An arginine on one of the target's helices reaches toward two helices of the binder at once, with hydrophobic side chains beside it and more arginines nearby. The target is a bacterial DUF86 domain-containing protein, and the binder is a helical minibinder of 69 residues. All structures here were computed, and each change in binding reflects how a model rated the variant's interface, with nothing measured.

Target sequence: MRRENRCGRHGPGAAGRGATRLPGIDRQGETAVSASLQALATDALRKATATLDLLRHSVSRYRPYDAKREYTPDELEPYDAMCDRFIRAVEMSVRLMRTIERLAFGDASVTFRDLLHRMEKLELVSSTGLWIDMRDVRNRVVHDYLPEQVAALYADIAGPYASELFSFGEKAASWLRGLEES

Starting binder: MSEEEFLEAIRRALQIILRAQPGKNKMIESIAESLRSRIASLLFGDDDESIEEIRAEVEDLQALLAASQ

Backbone model:
Amino acid sequence: MRRENRCGRHGPGAAGRGATRLPGIDRQGETAVSASLQALATDALRKATATLDLLRHSVSRYRPYDAKREYTPDELEPYDAMCDRFIRAVEMSVRLMRTIERLAFGDASVTFRDLLHRMEKLELVSSTGLWIDMRDVRNRVVHDYLPEQVAALYADIAGPYASELFSFGEKAASWLRGLEES
Amino acid sequence: MSEEEFLEAIRRALQIILRAQPGKNKMIESIAESLRSRIASLLFGDDDESIEEIRAEVEDLQALLAASQ
């Protein structure tokens, strides 16, 4: 008689519903590791949420950057803070994605693109391309120095990139709550 | 300690973990193999990797190893 592994993941929202058994995990030997993975994911969610809260504050105070205007150093500080908070929020979100990947799929991908494809499958991110663009912001901050490039960068951060980050945070929290229902 | 020295030290520690875990825990093995590959990529100048992400994942792996004891 074939023994089926009991699925310890009863479905975060839509993406995790009907999830299969953890492949390659011995039920007895892996229970402590599985519990530790859940604790690590909960901790990663708390840390990501803290960075998202800081970014939300900066975005709520955001004023569109005018490429034709001369800014004082004091006036530039909120833009610098928003960029730093955004980059940090992306970093913490990716760390959270890796803990979710381990819980949902039972292994660890190598490339960021493969990680994002799995996050798309879980319906936690809108698209792989969007997140690749978001992570590239750290390079744009160094290289985008013309006023029009800077204006476009800030508009992206405060607009669609922040919206995606906030959506991810909510979806990841919901997914983890769904996992805990069992 | 330089970034390169740090990455080399972690790569050696991962080799020890992989030798001690031959097939006993596929999750831990998978995480260690992924980290080793990503460290190699970072050392060859691939800017798609981050030292801070690798550091955080090594801490996670250490916690999982402790739980597996």

That arginine is R102. In the starting model, the binder's second helix laid M27 and I31 against it and ran along the target's G106–V110 loop. A binder loop then passed target R135 and R138, and the third helix crossed R98, R95 and R102 to reach L40 and L37. Each trial edited the template, meaning the best design so far, initially this one.

## Trial 1: across the interface

Predicted binding strength for M27N+D48E+A56E+D60W was far lower than for the template. The model could not place this variant reliably, so its contacts are unknown. In the template, binder M27 lay against target L37, R102 and G106, the D48 backbone hydrogen-bonded to R135, A56 touched R95, and D60 formed a salt bridge with R102. Losing the hydrophobic methionine or that salt bridge could have been costly, but no edit was isolated.

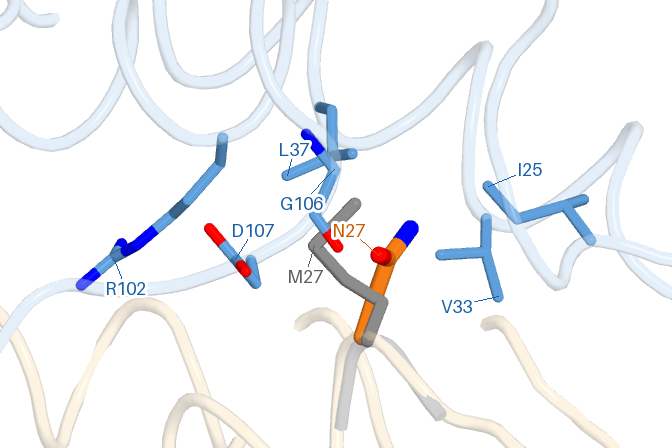
M27N, laid onto the earlier design's pose near target L37, R102 and G106, with the old side chain gray, the new one orange and target residues blue. In every panel, a dashed line is a polar contact in that particular model; some don't hold up in repeat predictions, and the text doesn't count them.

## Trial 2: hydrophobic side chains

When M27F+D48L+D60F+A67F was applied, computed binding weakened sharply, again without a trustworthy pose. Aromatic rings replaced the binder's flexible M27, its charged D60 and the small A67 that had rested on target A32, while position 48 lost its charge. Crowding and the missing R102 salt bridge are both plausible causes.

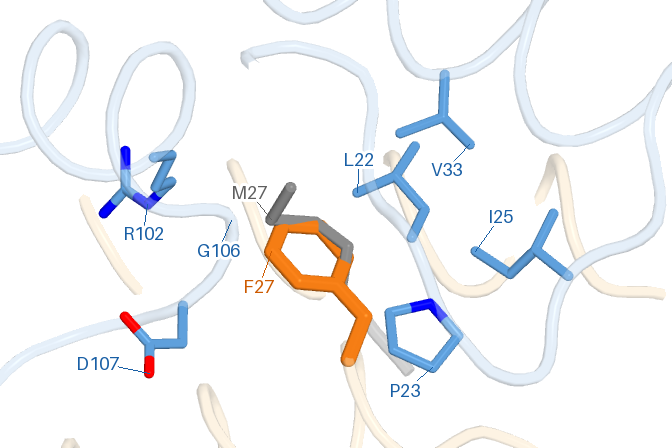
M27F near target V33, R102, G106 and D107.

## Trial 3: the loop before helix 2

With N25H, the binder was predicted to bind about as tightly as before. Binder N25 had only grazed target E30 and V33, whereas the histidine settled against target I25. That extra contact apparently added little, and the template kept its asparagine.

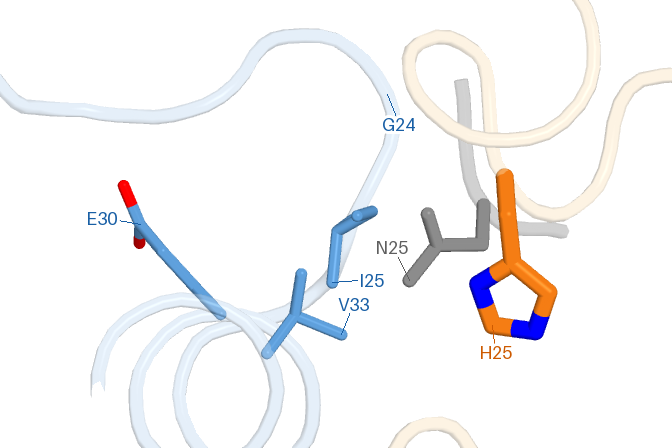
N25H with target I25, E30 and V33.

## Trial 4: positions 38 and 53

The binder bearing R38Q+E53D was modelled to engage the target more tightly than the template did. Binder R38 had sat close to target R98, positive against positive, and the neutral glutamine merely brushed it. Binder E53 had paired with R135, while the shorter aspartate bridged both R135 and R98.

Binder D48 also gained a salt bridge to R113, though E57 lost its bridge to R102. Relieving repulsion and giving R98 another acidic partner both make chemical sense, and the credit cannot be divided. Both edits entered the template.

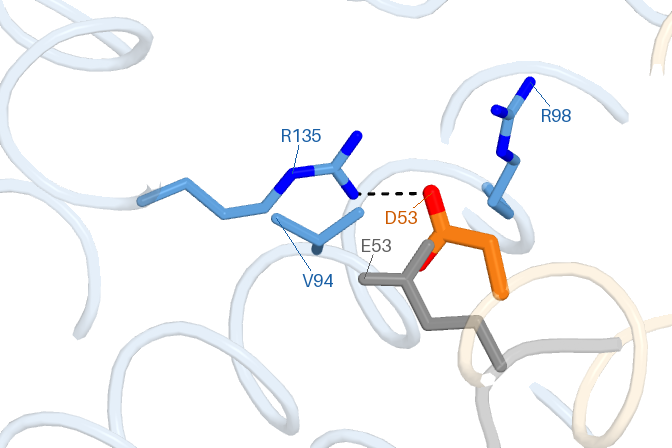
E53D with target V94, R98 and R135.

## Trial 5: positions 50 and 60

Once S50G+D60Q was introduced, the binder was expected to bind far more loosely, and no dependable pose emerged. Binder S50 had hydrogen-bonded to target R138, and D60 had sat against L40 while pairing with R102. Glycine removes the hydroxyl and loosens the loop, and glutamine removes the charge. Every variant that had replaced D60 had now lost its pose, which casts suspicion on that position, although other edits always came along.

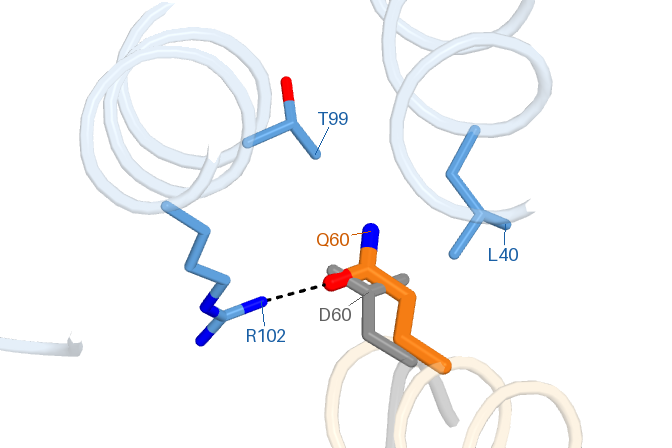
D60Q near target L40, T99 and R102.

## Trial 6: position 57

Binding strength for E57Q was predicted to be higher than for the template. The binder's glutamine still lay along target R98 but gave up the glutamate's salt bridge, and binder E52 came into contact with target E91. The contacts do not readily explain the gain. Perhaps, with D53 already pairing with R98, a further acid one turn away was surplus. E57Q was carried forward.

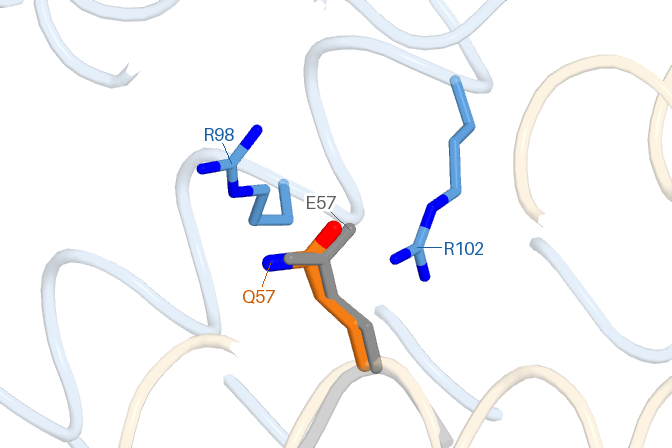
E57Q with target R98 and R102.

## Trial 7: the end of helix 3

When S68A was applied, predicted binding persisted essentially unchanged. Binder S68 had skimmed target V33, and alanine skimmed V33 and G29. The hydroxyl seems to have done little at this edge of the site, and the edit was not kept.

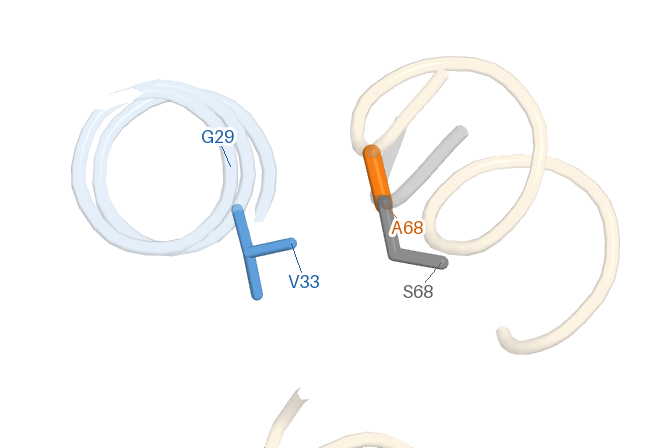
S68A with target G29 and V33.

## Trial 8: both loops and helix 3

With K24E+N25H+D48T+A56F, the binder appeared in the model to bind more tightly. Binder A56 had touched only target R95, whereas phenylalanine spread over E91, M92 and R95, a surface where methionine and the aliphatic stems of charged residues can suit a ring. T48 kept the backbone hydrogen bond to R135 and added contact with I132. H25 sat more firmly against target E30 and V33, while position 24 made no lasting contact before or after.

Binder D47 and E49 also gained backbone hydrogen bonds to R138, and S50 a hydrogen bond to E91. N25H alone had been neutral in an earlier template, so F56 and T48 are the likelier contributors, but neither was isolated. All four edits joined the template.

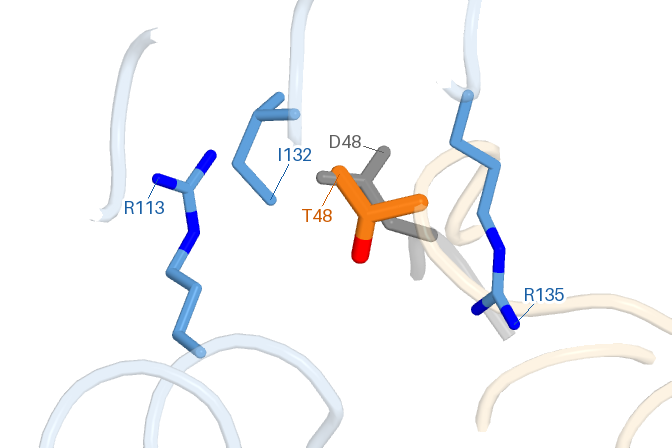
D48T with target R113, I132 and R135.

## Trial 9: position 27

The binder bearing M27L was predicted to engage the target less tightly than the template did. Leucine kept target L37, R102 and D107 and picked up L22, but let go of G106. Binder D60 also lost its close packing against R102. Hydrophobicity alone was evidently not enough, and the shape of the side chain probably mattered. M27 stayed.

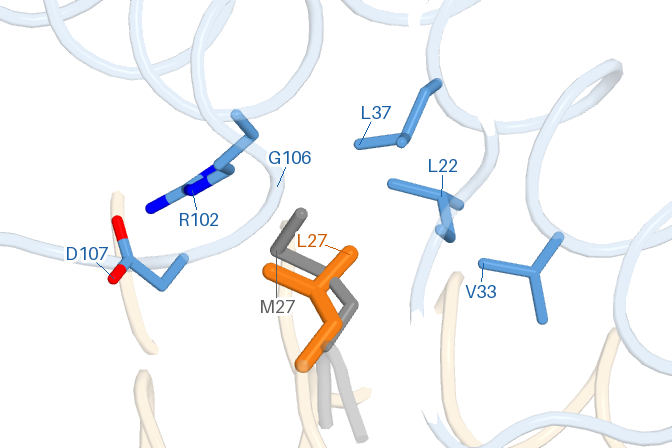
M27L with target L22, L37, R102, G106 and D107.

## Trial 10: positions 27 and 52

Once M27L+E52N was in place, the modelled binder held the target more loosely. Binder L27 again missed target G106. N52 hydrogen-bonded to target E91, which the glutamate had only leaned on, but binder S50 lost its own bond to E91 and its contact with R135. The leucine could account for the decline by itself, so this said little about N52. Neither edit was kept.

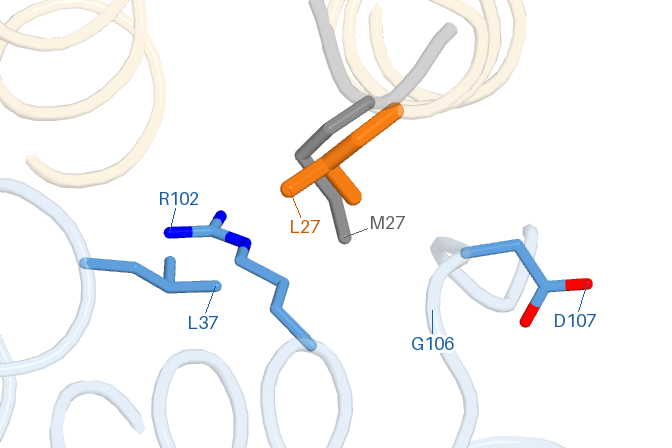
M27L with target L37, R102, G106 and D107.

## Trial 11: two serines

Computed binding strength for S34A+S50D was level with the template. Binder A34 traded the serine's hydrogen bond to the target S109 backbone for contact with V110. D50 made a salt bridge with R138 in place of hydrogen bonds to E91 and R138, while binder D47 and E49 lost their backbone bonds to R138. Gains and losses may have cancelled, and the template stood.

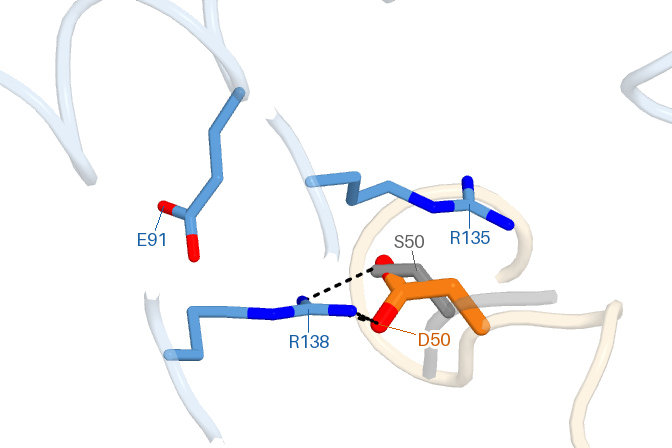
S50D with target E91, R135 and R138.

## Trial 12: helix 2, helix 3 and the terminus

When M27V+F56Y+A67L+Q69F was applied, the predicted hold on the target weakened. The binder's short V27 touched only target G106, giving up L37, R102 and D107. Y56 kept M92 and R95 but lost E91. L67 met S36 and L40 where alanine had met A32, and F69 found V33 where glutamine had no regular partner. The new contacts at the tail may have failed to repay those lost at 27 and 56. The variant was dropped.

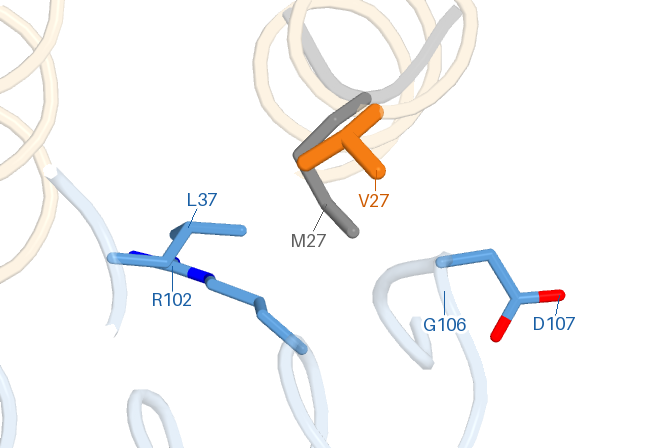
M27V with target L37, R102, G106 and D107.

## Trial 13: position 52

With E52N alone, the binder was expected to bind less tightly. Replacing an acid beside target E91 with a hydrogen-bond donor looks attractive, and the new bond did form. However, binder S50 lost its bond to E91, T48 left I132, and D53 packed less closely against R135. The asparagine may have unsettled its neighbors, though the first two losses also occurred in trial 11 without net cost. E52 stayed.

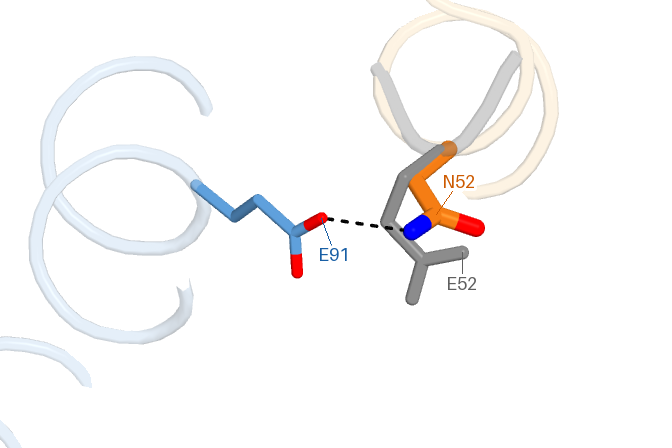
E52N with target E91.

## Trial 14: from helix 1 to position 47

The binder bearing L18S+Q21Y+M27I+D47F engaged the target about as tightly as the template, by the model's estimate. Binder positions 18 and 21 stayed clear of the target. I27 preserved methionine's contacts with target L37, R102, G106 and D107, as neither leucine nor valine had, which may be why it was tolerated. F47 removed a negative charge near target D136 and kept the backbone bond to R138, but F56 lost touch with E91. Nothing was carried forward.

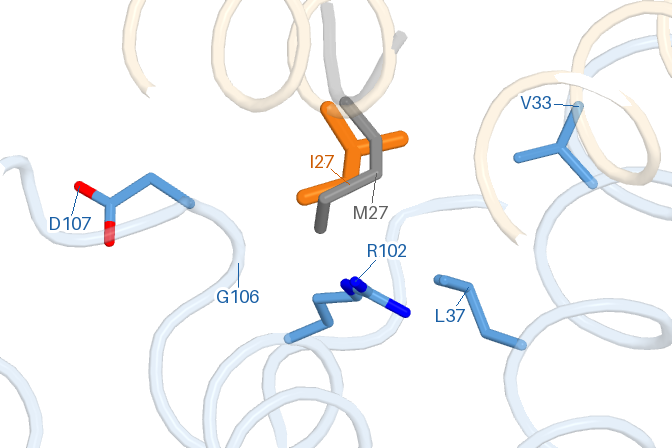
M27I with target L37, R102, G106 and D107.

## Trial 15: position 53

Once D53G was made, the binder was predicted to bind far more loosely. The aspartate's salt bridges to target R98 and R135 vanished, leaving a backbone hydrogen bond to E91, and the binder's neighboring loop lost contacts with I132 and R138. Glycine can also destabilize a helix, but the simplest reading is that the two arginines needed a carboxylate between them. D53 was retained.

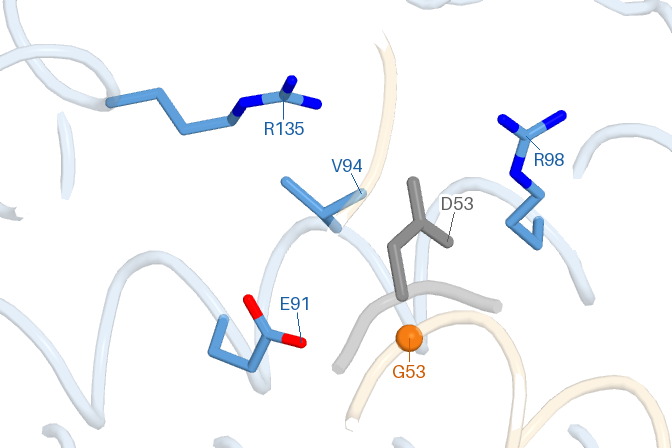
D53G with target E91, R98 and R135.

## Trial 16: positions 21, 24, 53 and 69

Predicted binding strength for Q21L+E24V+D53E+Q69M fell far below the template's. Binder positions 21, 24 and 69 had no persistent target contact in either form. E53 kept the charge but lay against target V94 and paired with R135 and R138, abandoning R98, while binder E49 lost its hydrogen bond to the F112 backbone. The starting glutamate had not bridged to R98 either, which suggests that length matters here, although indirect effects of the other edits cannot be excluded. The template was unchanged.

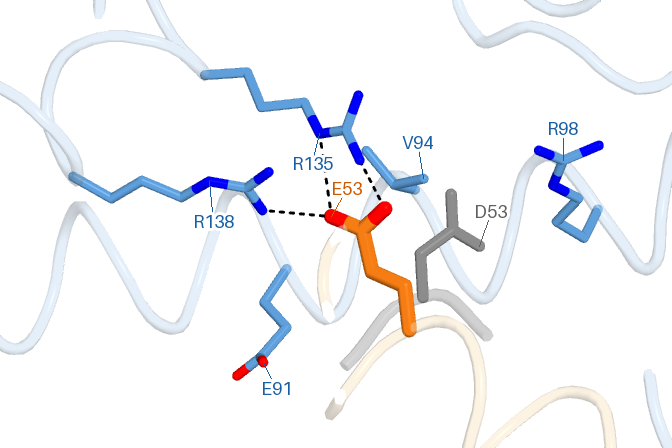
D53E with target V94, R98, R135 and R138.

## Trial 17: position 30

When S30Y was applied, modelled binding weakened. Binder S30 had touched target D107 while hydrogen-bonding to the A108 backbone. Tyrosine kept the D107 contact but lost the bond, probably because its hydroxyl sits too far out. A new hydrogen bond from binder Q57 to R102 did not compensate, and the serine stayed.

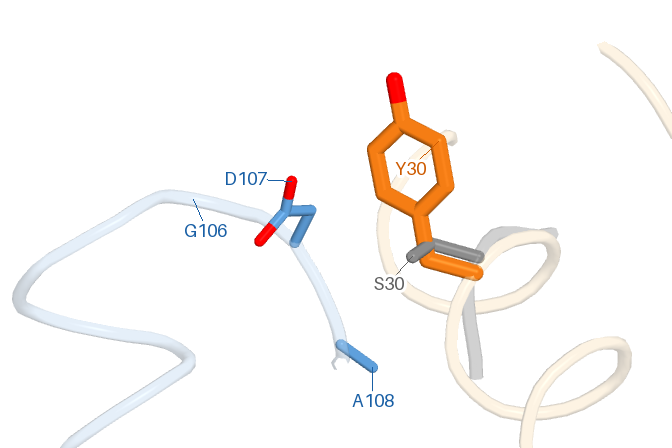
S30Y with target G106, D107 and A108.

## Trial 18: positions 20 and 64

With A20G+L64I, the binder appeared less tightly bound in the prediction. Binder position 20 was away from the target with either residue. I64 kept target L37 and L40 but lost S36, and binder I31 slipped off R102. A beta-branched side chain may fit this patch less well than leucine, though the glycine could also have loosened the binder. Both edits were discarded.

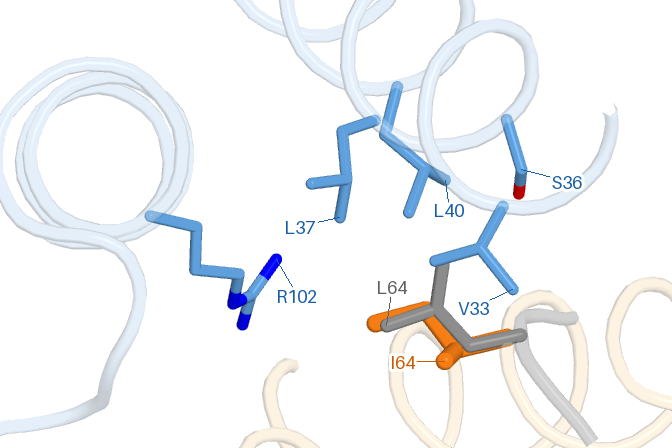
L64I with target S36, L37 and L40.

## The resulting design

The best design overall came from trial 8 and carried K24E+N25H+R38Q+D48T+E53D+A56F+E57Q. Its interface was modelled with confidence, and its predicted binding was far stronger than that of the starting binder.

Final binder: MSEEEFLEAIRRALQIILRAQPGEHKMIESIAESLRSQIASLLFGDDTESIEDIRFQVEDLQALLAASQ

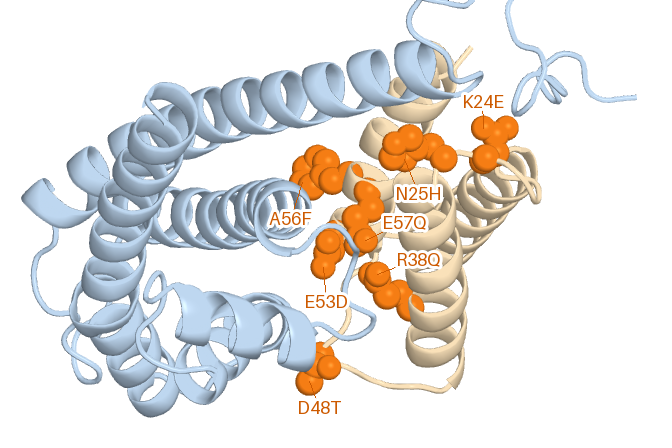
The final complex, with the target pale blue, the binder pale orange and side chains that differ from the start shown as orange spheres.

## What this target wants

The predictions favor acids placed precisely among the target's arginines. The clearest case is a short aspartate at binder position 53, between R98 and R135. Binder D60, which paired with R95 and R102 in the final model, also looks worth preserving, though it was never edited alone. Not every salt bridge helped, since neutral glutamine was preferred at 57, and a positive charge at 38, beside target R98, is probably best avoided.

Among hydrophobic contacts, the models favor methionine, or possibly isoleucine, at binder 27, spanning target L37, R102, G106 and D107. They also support leucine at 64 against S36, L37 and L40, and phenylalanine at 56 over E91, M92 and R95, although neither was tested in isolation. Binder 30 suits a small hydrogen-bonding residue that can reach the target's A108 backbone, and the binder's 47–50 loop should stay placed to meet R135 and R138.

The predictions argue against leucine at binder 27, tyrosine at 30, asparagine at 52, and glycine or probably glutamate at 53. Extra bulk at the binder's tail brought no evident benefit.